# Pairing a minibinder with a strand of a D15 surface antigen

A β-strand poses an awkward recognition problem. Its backbone offers hydrogen bonds that almost any extended peptide could make, while its side chains mix nonpolar, polar and charged groups. A binder must pair in the right register and also suit those side chains.

The target is a bacterial surface antigen (D15) domain-containing protein from Pseudomonadales, and the starting design is a 63-residue minibinder. All structures and outcomes here are computed, with no experimental backing.

Target sequence: MDVLHASALAKGLYTIFDNHRFLGRLQAGGVATNSFEDVPPSLRFFAGGDQSVRGYGYETLSPENENGVPVGGRFLLVGSVEYQYQFADQWRAALFVDHGNAVNDLFDPLATGAGIGLRWISPVGPLRLDVAKGLNPEFGGGWRIHFSMGPEL

Starting design: GPPRFYNLFILEVTTPDGTVRIYAVADNDDEVVPAIFLNDRPLASPEAVERFRELYRRFEAEI

Predicted complex (target, then binder):
Amino acid sequence: MDVLHASALAKGLYTIFDNHRFLGRLQAGGVATNSFEDVPPSLRFFAGGDQSVRGYGYETLSPENENGVPVGGRFLLVGSVEYQYQFADQWRAALFVDHGNAVNDLFDPLATGAGIGLRWISPVGPLRLDVAKGLNPEFGGGWRIHFSMGPEL
Amino acid sequence: GPPRFYNLFILEVTTPDGTVRIYAVADNDDEVVPAIFLNDRPLASPEAVERFRELYRRFEAEI
């Protein structure tokens, strides 16, 4: 089996007036192969979750088998824009939109999540709490709370 | 303070022959600092690798 696996990540961070931050994230990936059904799931793409598309469960955005189980896609497309406002020395509020999916066809639909969050700049590192709505119930979107630690990289 | 920018780009390509990783990190100084690795071995001078690591640490510190 010949497999070519490629992925790309672009992130940008822009801070003005010391208290306004804009964060953009783009992820793309693909598997080229002569036999996709033989590609192990660890080499396939999944989306969903707090570092992917919020408002959806971790790795639940992908093509599904006949039993509705995510099996991973040939391609990954995820974008995110986030605005943060620092309202106190240790605290930022966040507003974000995430858009993406893991798919077998680049024209397949993408899922959207949007929400708000709180960032604590703590002595042990950054902490993030997000409340997000997955806007696409057809992809299992709903209200979710995401908690995470550390830099977004 | 003045506006601040940090940009990160990572490209990873895996074939049966190995994995190539290409990084680029840039900030306000308009300096793009690339790093290229083949199977985790840098394909650049030690000075270029250290400059890349310094700017990458600053990016990580900005969260």
């Amino acid at each position: 089996m010949d497999v070519l696996h490629a992925s790309a990540l672009a992130k940008g961070l822009y801070t003005i007036f010391d208290n306004h931050r804009f964060l953009g994230r783009l992820q793309a990936g693909g598997v080229a192969t002569n036999s996709f059904e033989d590609v192990p799931p660890s080499l396939r793409f999944f989306a969903g979750g707090d570092q992917s598309v919020r408002g959806y469960g971790y790795e639940t955005l992908s093509p599904e088998n006949e039993n509705g189980v995510p099996v991973g896609g040939r391609f990954l497309l995820v974008g995110s824009v986030e605005y943060q406002y620092q309202f106190a020395d240790q605290w930022r509020a966040a507003l974000f939109v995430d858009h993406g999916n893991a798919v077998n066809d680049l024209f397949d639909p993408l899922a959207t999540g949007a929400g708000i969050g709180l960032r604590w700049i703590s002595p042990v590192g950054p902490l993030r709490l997000d409340v997000a709505k997955g806007l696409n119930p057809e992809f299992g979107g709903g209200w979710r709370i995401h908690f995470s630690m550390g830099p977004e990289l | 303070g003045p506006p601040r920018f940090y940009n990160l780009f990572i490209l990873e390509v895996t074939t049966p022959d190995g994995t190539v990783r290409i990084y680029a990190v840039a900030d306000n100084d308009d300096e793009v600092v690339p790093a290229i690795f083949l199977n985790d071995r840098p394909l650049a001078s030690p000075e270029a690798v250290e400059r890349f690591r310094e700017l990458y640490r600053r990016f990580e510190a900005e969260i």

The binder's first strand pairs with the target from His5 to Thr15, while its C-terminal end lies against target Leu13, Arg21, Pro151 and Leu153. Each candidate makes replacements in the binder and is compared with the baseline, the best design so far.

## Threonine 14 to isoleucine, alanine 44 to threonine

This candidate ranks better and becomes the baseline. Ile14 keeps the backbone hydrogen bond to target His5 and adds packing against it, while binder Val13 gains contact with target Leu4. Position 44 makes no lasting contact, so the added packing is a plausible, though unisolated, contributor.

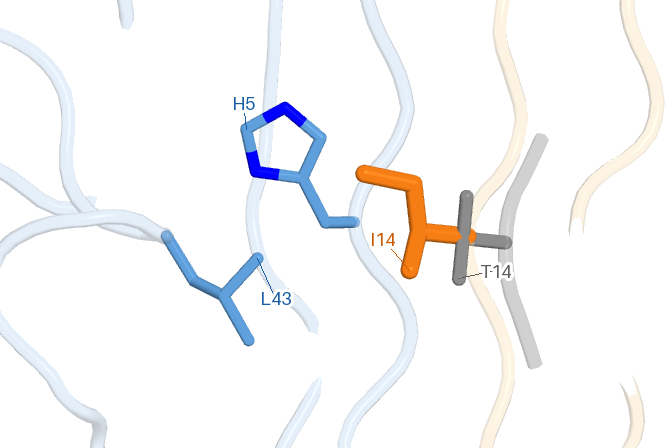
Threonine 14 to isoleucine near target His5 and Leu43, with the old side chain gray, the new one orange and target residues blue. The close-ups each come from a single predicted structure, whose polar contacts are dashed; the text goes by what most predictions agree on, which may be fewer bonds.

## Phenylalanine 5 to tryptophan, valine 13 to isoleucine, isoleucine 63 to glutamine

Predicted affinity increases, and all three replacements carry forward. Trp5 rests on target Tyr14 as phenylalanine did, while Ile13 loses the packing on target Leu4. Where Ile63 lay against target Leu13, Pro151 and Glu152, Gln63 packs on Pro151 and Leu153 and hydrogen-bonds to the backbone of Glu152 and Leu153. An amide suits such loop backbone groups, though its share of the gain is unknown.

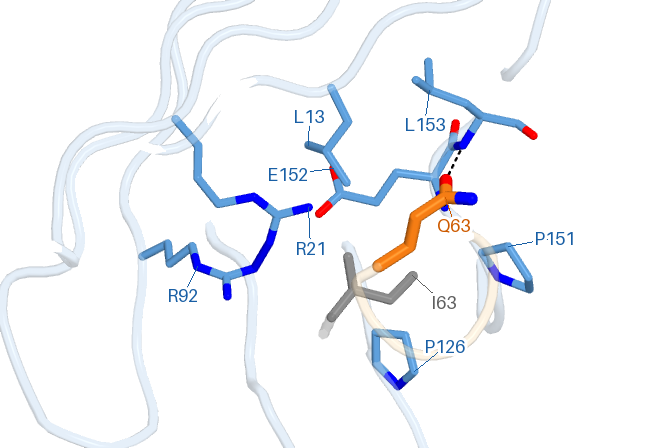
Isoleucine 63 to glutamine beside target Pro151, Glu152 and Leu153.

## Isoleucine 13 to proline, glutamate 60 to alanine, glutamine 63 to leucine

These replacements are predicted to diminish binding. Leu63 trades glutamine's hydrogen bonds for packing on target Leu13 and a backbone bond to target Arg92, and Ala60 settles against target Pro151. Pro13 still only grazes the target but may strain the binder's strand here.

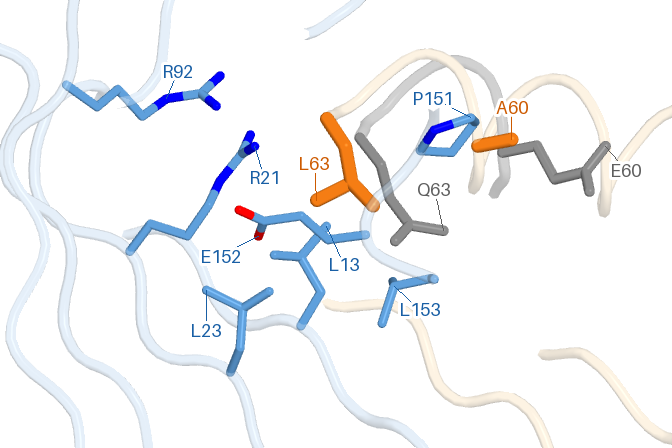
Glutamine 63 to leucine and glutamate 60 to alanine near target Leu13, Arg92 and Pro151.

## Arginine 4 to tryptophan, phenylalanine 59 to tyrosine

The pair ranks worse. Trp4 keeps the backbone bond to target Thr15 but loses the packing there. Tyr59 gives up phenylalanine's contacts with target Leu13 and Leu153, perhaps because a hydroxyl fits poorly among leucines. Contacts with target Lys11, Ile16 and Asp18 also lapse.

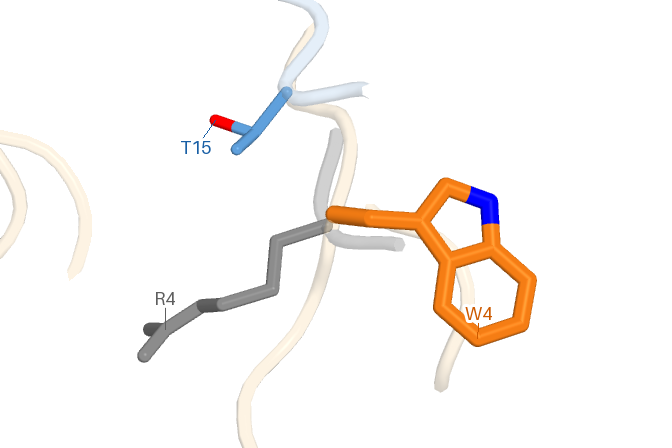
Arginine 4 to tryptophan beside target Thr15.

## Leucine 8 to proline, phenylalanine 9 to leucine, isoleucine 10 to threonine

Predicted affinity is essentially unchanged, so the baseline stays. Pro8 retains packing and backbone bonding with target Lys11, and Leu9 contacts target Ala10 instead of Ala8. Thr10 loses packing on target Leu9 but keeps the backbone bond, suggesting that pairing matters more than side-chain detail here.

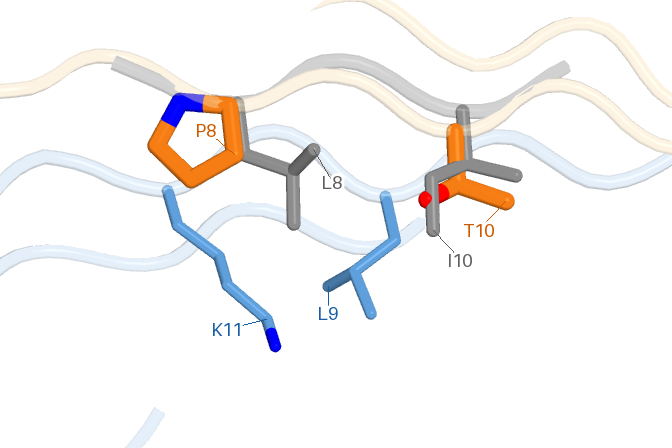
Leucine 8 to proline and isoleucine 10 to threonine opposite target Lys11 and Leu9.

## Threonine 19 to asparagine, glutamine 63 to isoleucine

This candidate ranks level with the baseline. Position 19 stays off the interface. Ile63 abandons glutamine's loop contacts for target Leu23, while the binder gains packing on target Val3, Leu4 and Leu13. Glutamine's hydrogen bonds thus appear replaceable.

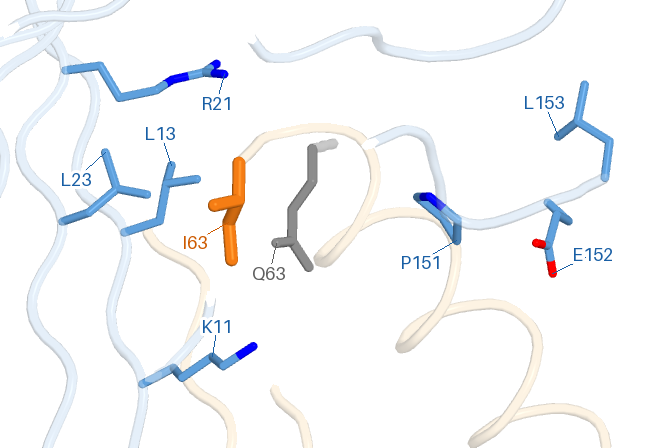
Glutamine 63 to isoleucine near target Leu23, Pro151 and Leu153.

## Glutamate 60 to aspartate, glutamate 62 to arginine

The combination is computed to be unfavorable. Asp60 packs on target Pro151, Arg62 keeps the backbone bond to target Arg21, and binder Pro3 loses target Ile16. Repulsion between the arginines is conceivable, but the contacts offer no clear explanation.

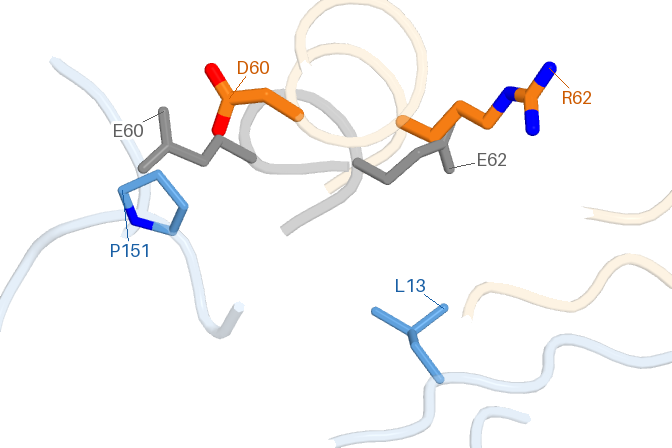
Glutamate 62 to arginine and glutamate 60 to aspartate near target Leu13 and Pro151.

## Leucine 11 to lysine, glutamine 63 to alanine

Predicted affinity decreases sharply, and no reliable bound arrangement emerges. Alanine cannot make glutamine's side-chain hydrogen bonds. Leu11 only brushed target Ser7 and Ala8, so a charge there might instead disturb the binder's own fold.

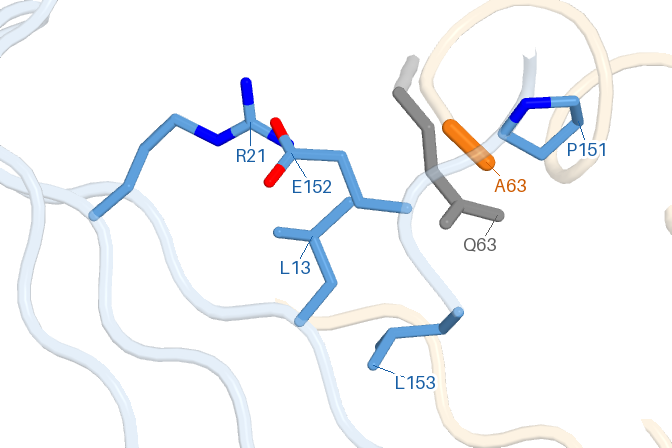
Glutamine 63 to alanine, overlaid on the baseline's pose near target Pro151, Glu152 and Leu153.

## Arginine 4 to lysine, isoleucine 13 to phenylalanine, glutamate 62 to tyrosine

The ranking barely moves. Lys4 loses packing on target Thr15, while Phe13 reaches target Leu4 and Ala6. Tyr62 adds packing on target Leu13, Thr15 and Arg21 and a hydrogen bond to Thr15. Extra contacts need not bring a predicted gain.

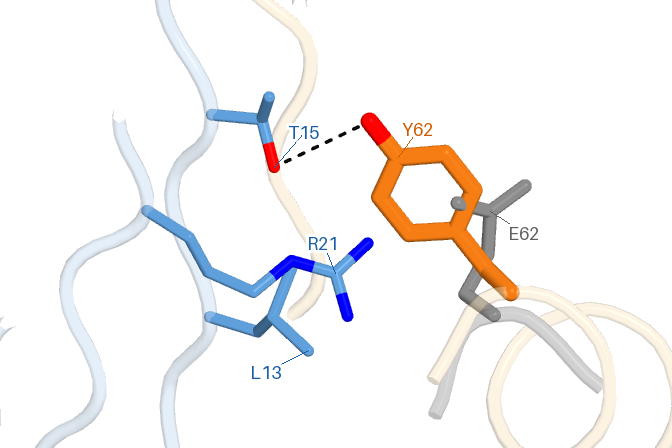
Glutamate 62 to tyrosine among target Leu13, Thr15 and Arg21.

## Tyrosine 6 to histidine, glutamate 12 to isoleucine

This candidate ranks far worse and docks differently. His6 pairs with target Val3 and His5 instead of Leu13, and Ile12 with target Leu9 and Lys11 instead of Ser7. Backbone bonds still form, so the original side chains may help select the alignment.

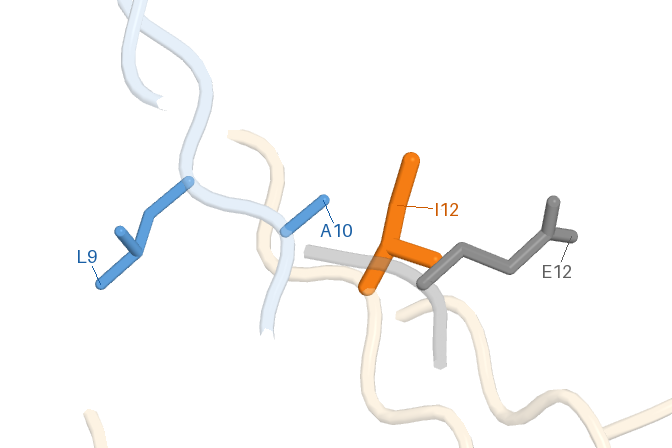
Glutamate 12 to isoleucine near target Leu9 and Ala10, with the baseline overlaid on the candidate's pose.

## Proline 3 to alanine, asparagine 7 to threonine, glutamate 60 to lysine

The computed effect is neutral. Ala3 loses proline's packing on target Ile16, Thr7 remains peripheral, and Lys60 packs on target Pro151. Binder Pro2 pairs with target Phe17, possibly offsetting Gly1's lost bond to target Asp18.

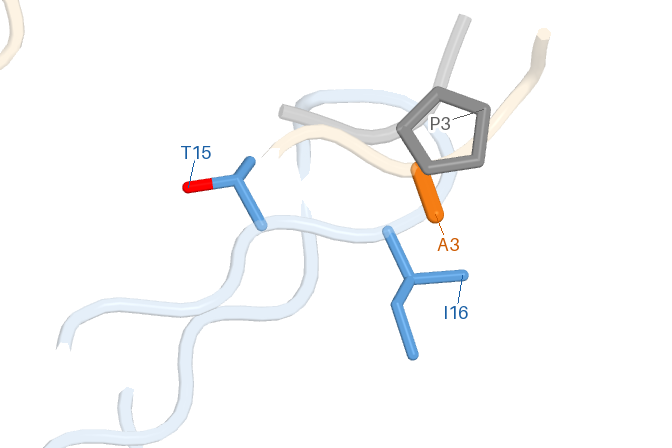
Proline 3 to alanine beside target Thr15 and Ile16.

## Tryptophan 5 to methionine, glutamate 12 to threonine

Predicted affinity holds steady. Met5 takes over the packing on target Tyr14, so a ring seems optional. Thr12 preserves the backbone bond to target Ser7, suggesting that this position needs no negative charge.

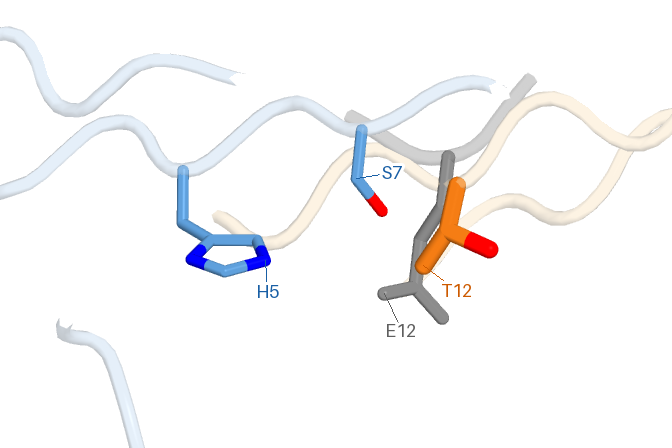
Glutamate 12 to threonine near target His5 and Ser7.

## Glycine 1 to leucine, tyrosine 6 to phenylalanine, isoleucine 13 to lysine

These replacements are predicted to diminish binding greatly, and the pose shifts. Phe6 pairs with target Lys11 instead of Leu13 and packs on target Leu153. Leu1 exchanges the bond to target Asp18 for packing on Thr15, and Lys13 skims target Val3 and Leu4. Losing Tyr6 again accompanies misalignment, though never as the sole change.

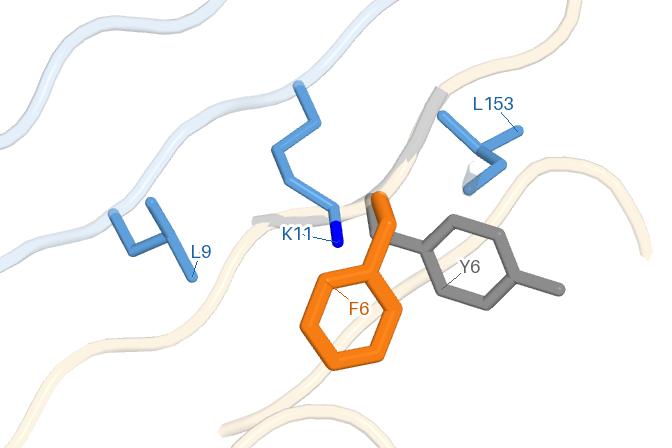
Tyrosine 6 to phenylalanine near target Leu9, Lys11 and Leu153, with the baseline overlaid on the candidate's pose.

## Arginine 4 to alanine, glutamate 12 to alanine

The pair is computed to be strongly unfavorable, with no dependable docking geometry. The original residues pair with target Thr15 and Ser7, toward opposite ends of the strand. Alanine could make those backbone bonds, but its preference for helices may weaken the strand.

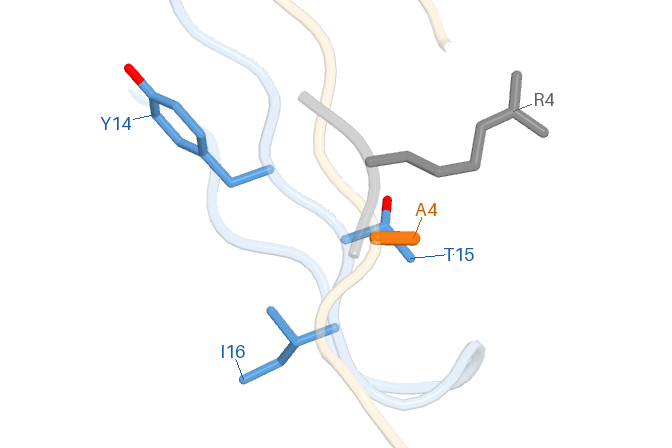
Arginine 4 to alanine, overlaid on the baseline's pose near target Tyr14, Thr15 and Ile16.

## Proline 3 to serine, glutamate 12 to tryptophan, glutamine 63 to lysine

Predicted affinity decreases. Ser3 loses packing on target Ile16, while Trp12 adds packing across target Ser7, Ala8 and Leu9. Lys63 replaces glutamine's hydrogen bonds with a salt bridge to target Glu152 but approaches target Lys11, where repulsion may cancel the benefit.

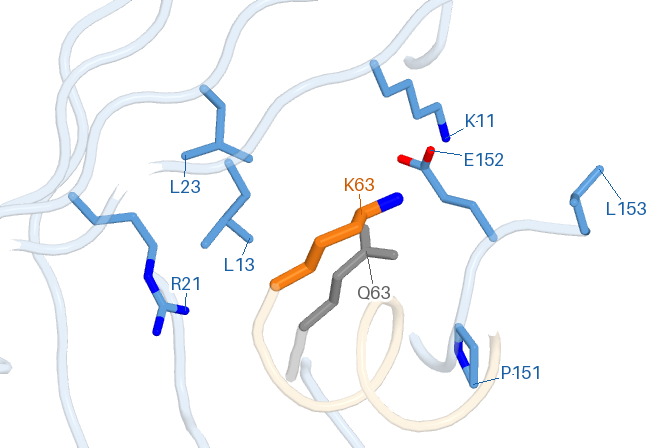
Glutamine 63 to lysine near target Lys11, Leu13 and Glu152.

## Proline 3 to glycine, isoleucine 14 to serine

This candidate ranks about the same. Gly3 loses packing on target Ile16, and Ser14 keeps only the backbone bond to target His5. Isoleucine's packing there therefore looks dispensable, despite its arrival in an improved candidate.

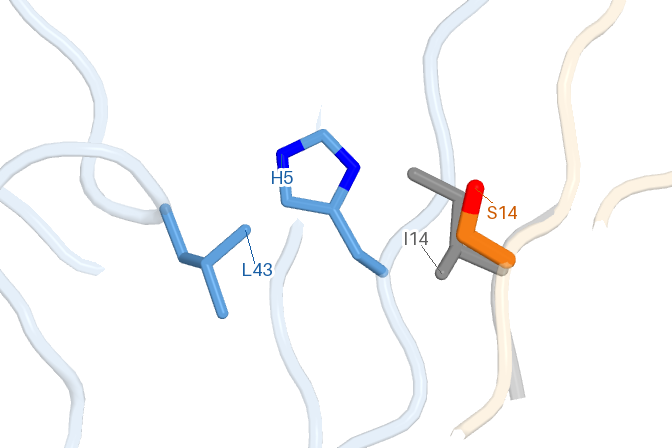
Isoleucine 14 to serine near target His5 and Leu43.

## Arginine 4 to serine, leucine 8 to phenylalanine

No clear change in binding is predicted. Ser4 keeps the backbone bond to target Thr15 without the packing, and Phe8 preserves leucine's contacts with target Lys11. Shortening position 4 is thus unlikely to explain the double alanine result by itself.

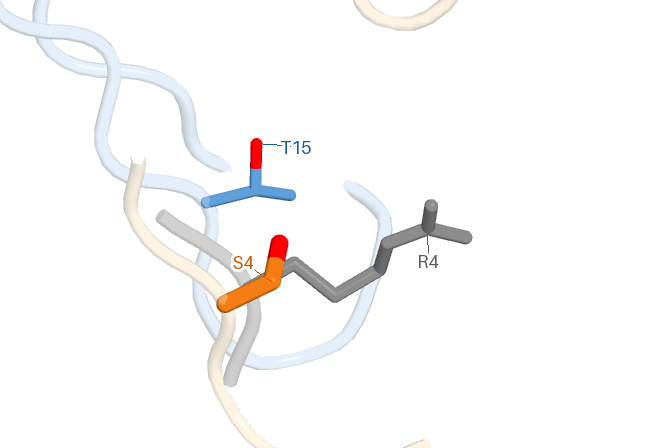
Arginine 4 to serine beside target Thr15.

## Leucine 8 to tyrosine, isoleucine 10 to glutamate, leucine 43 to arginine

This combination is predicted to boost binding and becomes the baseline. Tyr8 and Glu10 retain the backbone bonds and packing with target Lys11 and Leu9, respectively, and binder Phe59 gains packing on Lys11. Arg43 stays clear of the target. A polar ring and a nearby acid could suit the lysine, but no salt bridge appears and no replacement is isolated.

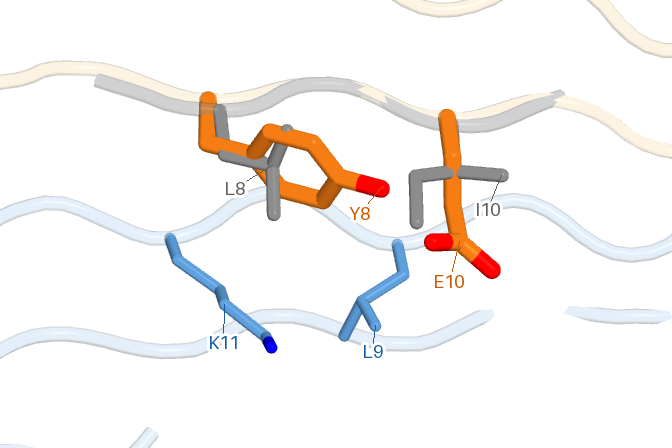
Leucine 8 to tyrosine and isoleucine 10 to glutamate opposite target Lys11 and Leu9.

## The resulting design

That last candidate is the overall best, ranking far better than the start with a confidently predicted interface. It carries Trp5, Tyr8, Glu10, Ile13, Ile14, Arg43, Thr44 and Gln63.

Final design: GPPRWYNYFELEIITPDGTVRIYAVADNDDEVVPAIFLNDRPRTSPEAVERFRELYRRFEAEQ

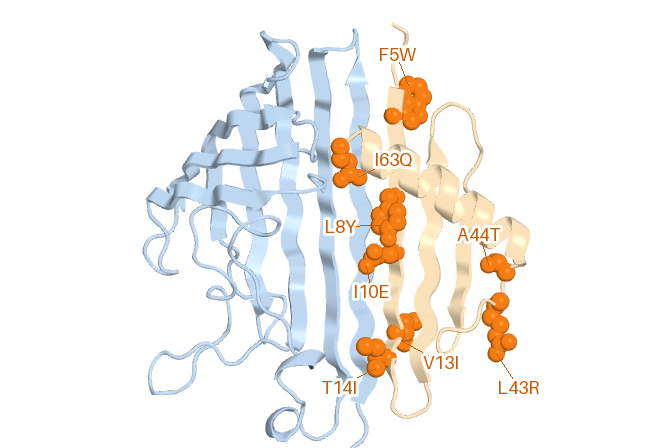
The whole final complex, with the target pale blue, the binder pale orange and side chains that differ from the start as orange spheres.

## What this target asks of a binder

The predictions favor a strand whose positions 4, 6, 8, 10, 12 and 14 pair with target Thr15, Leu13, Lys11, Leu9, Ser7 and His5, respectively. They favor tyrosine at 6 and a polar residue at 12, either glutamate or threonine. Position 5 suits a sizeable nonpolar side chain against target Tyr14. Positions 8, 10 and 14 are more permissive, with tyrosine, glutamate and isoleucine in the best design.

At the binder's C-terminal end, the models favor Phe59 against target Lys11, Leu13 and Leu153. Gln63 suits the target's loop backbone, although isoleucine is tolerated.

The predictions argue against lysine at 11 or 13, proline at 13, alanine at both 4 and 12, tyrosine at 59, and a positive charge at 62 or 63. Each appears only alongside other replacements, so these cautions remain inferences.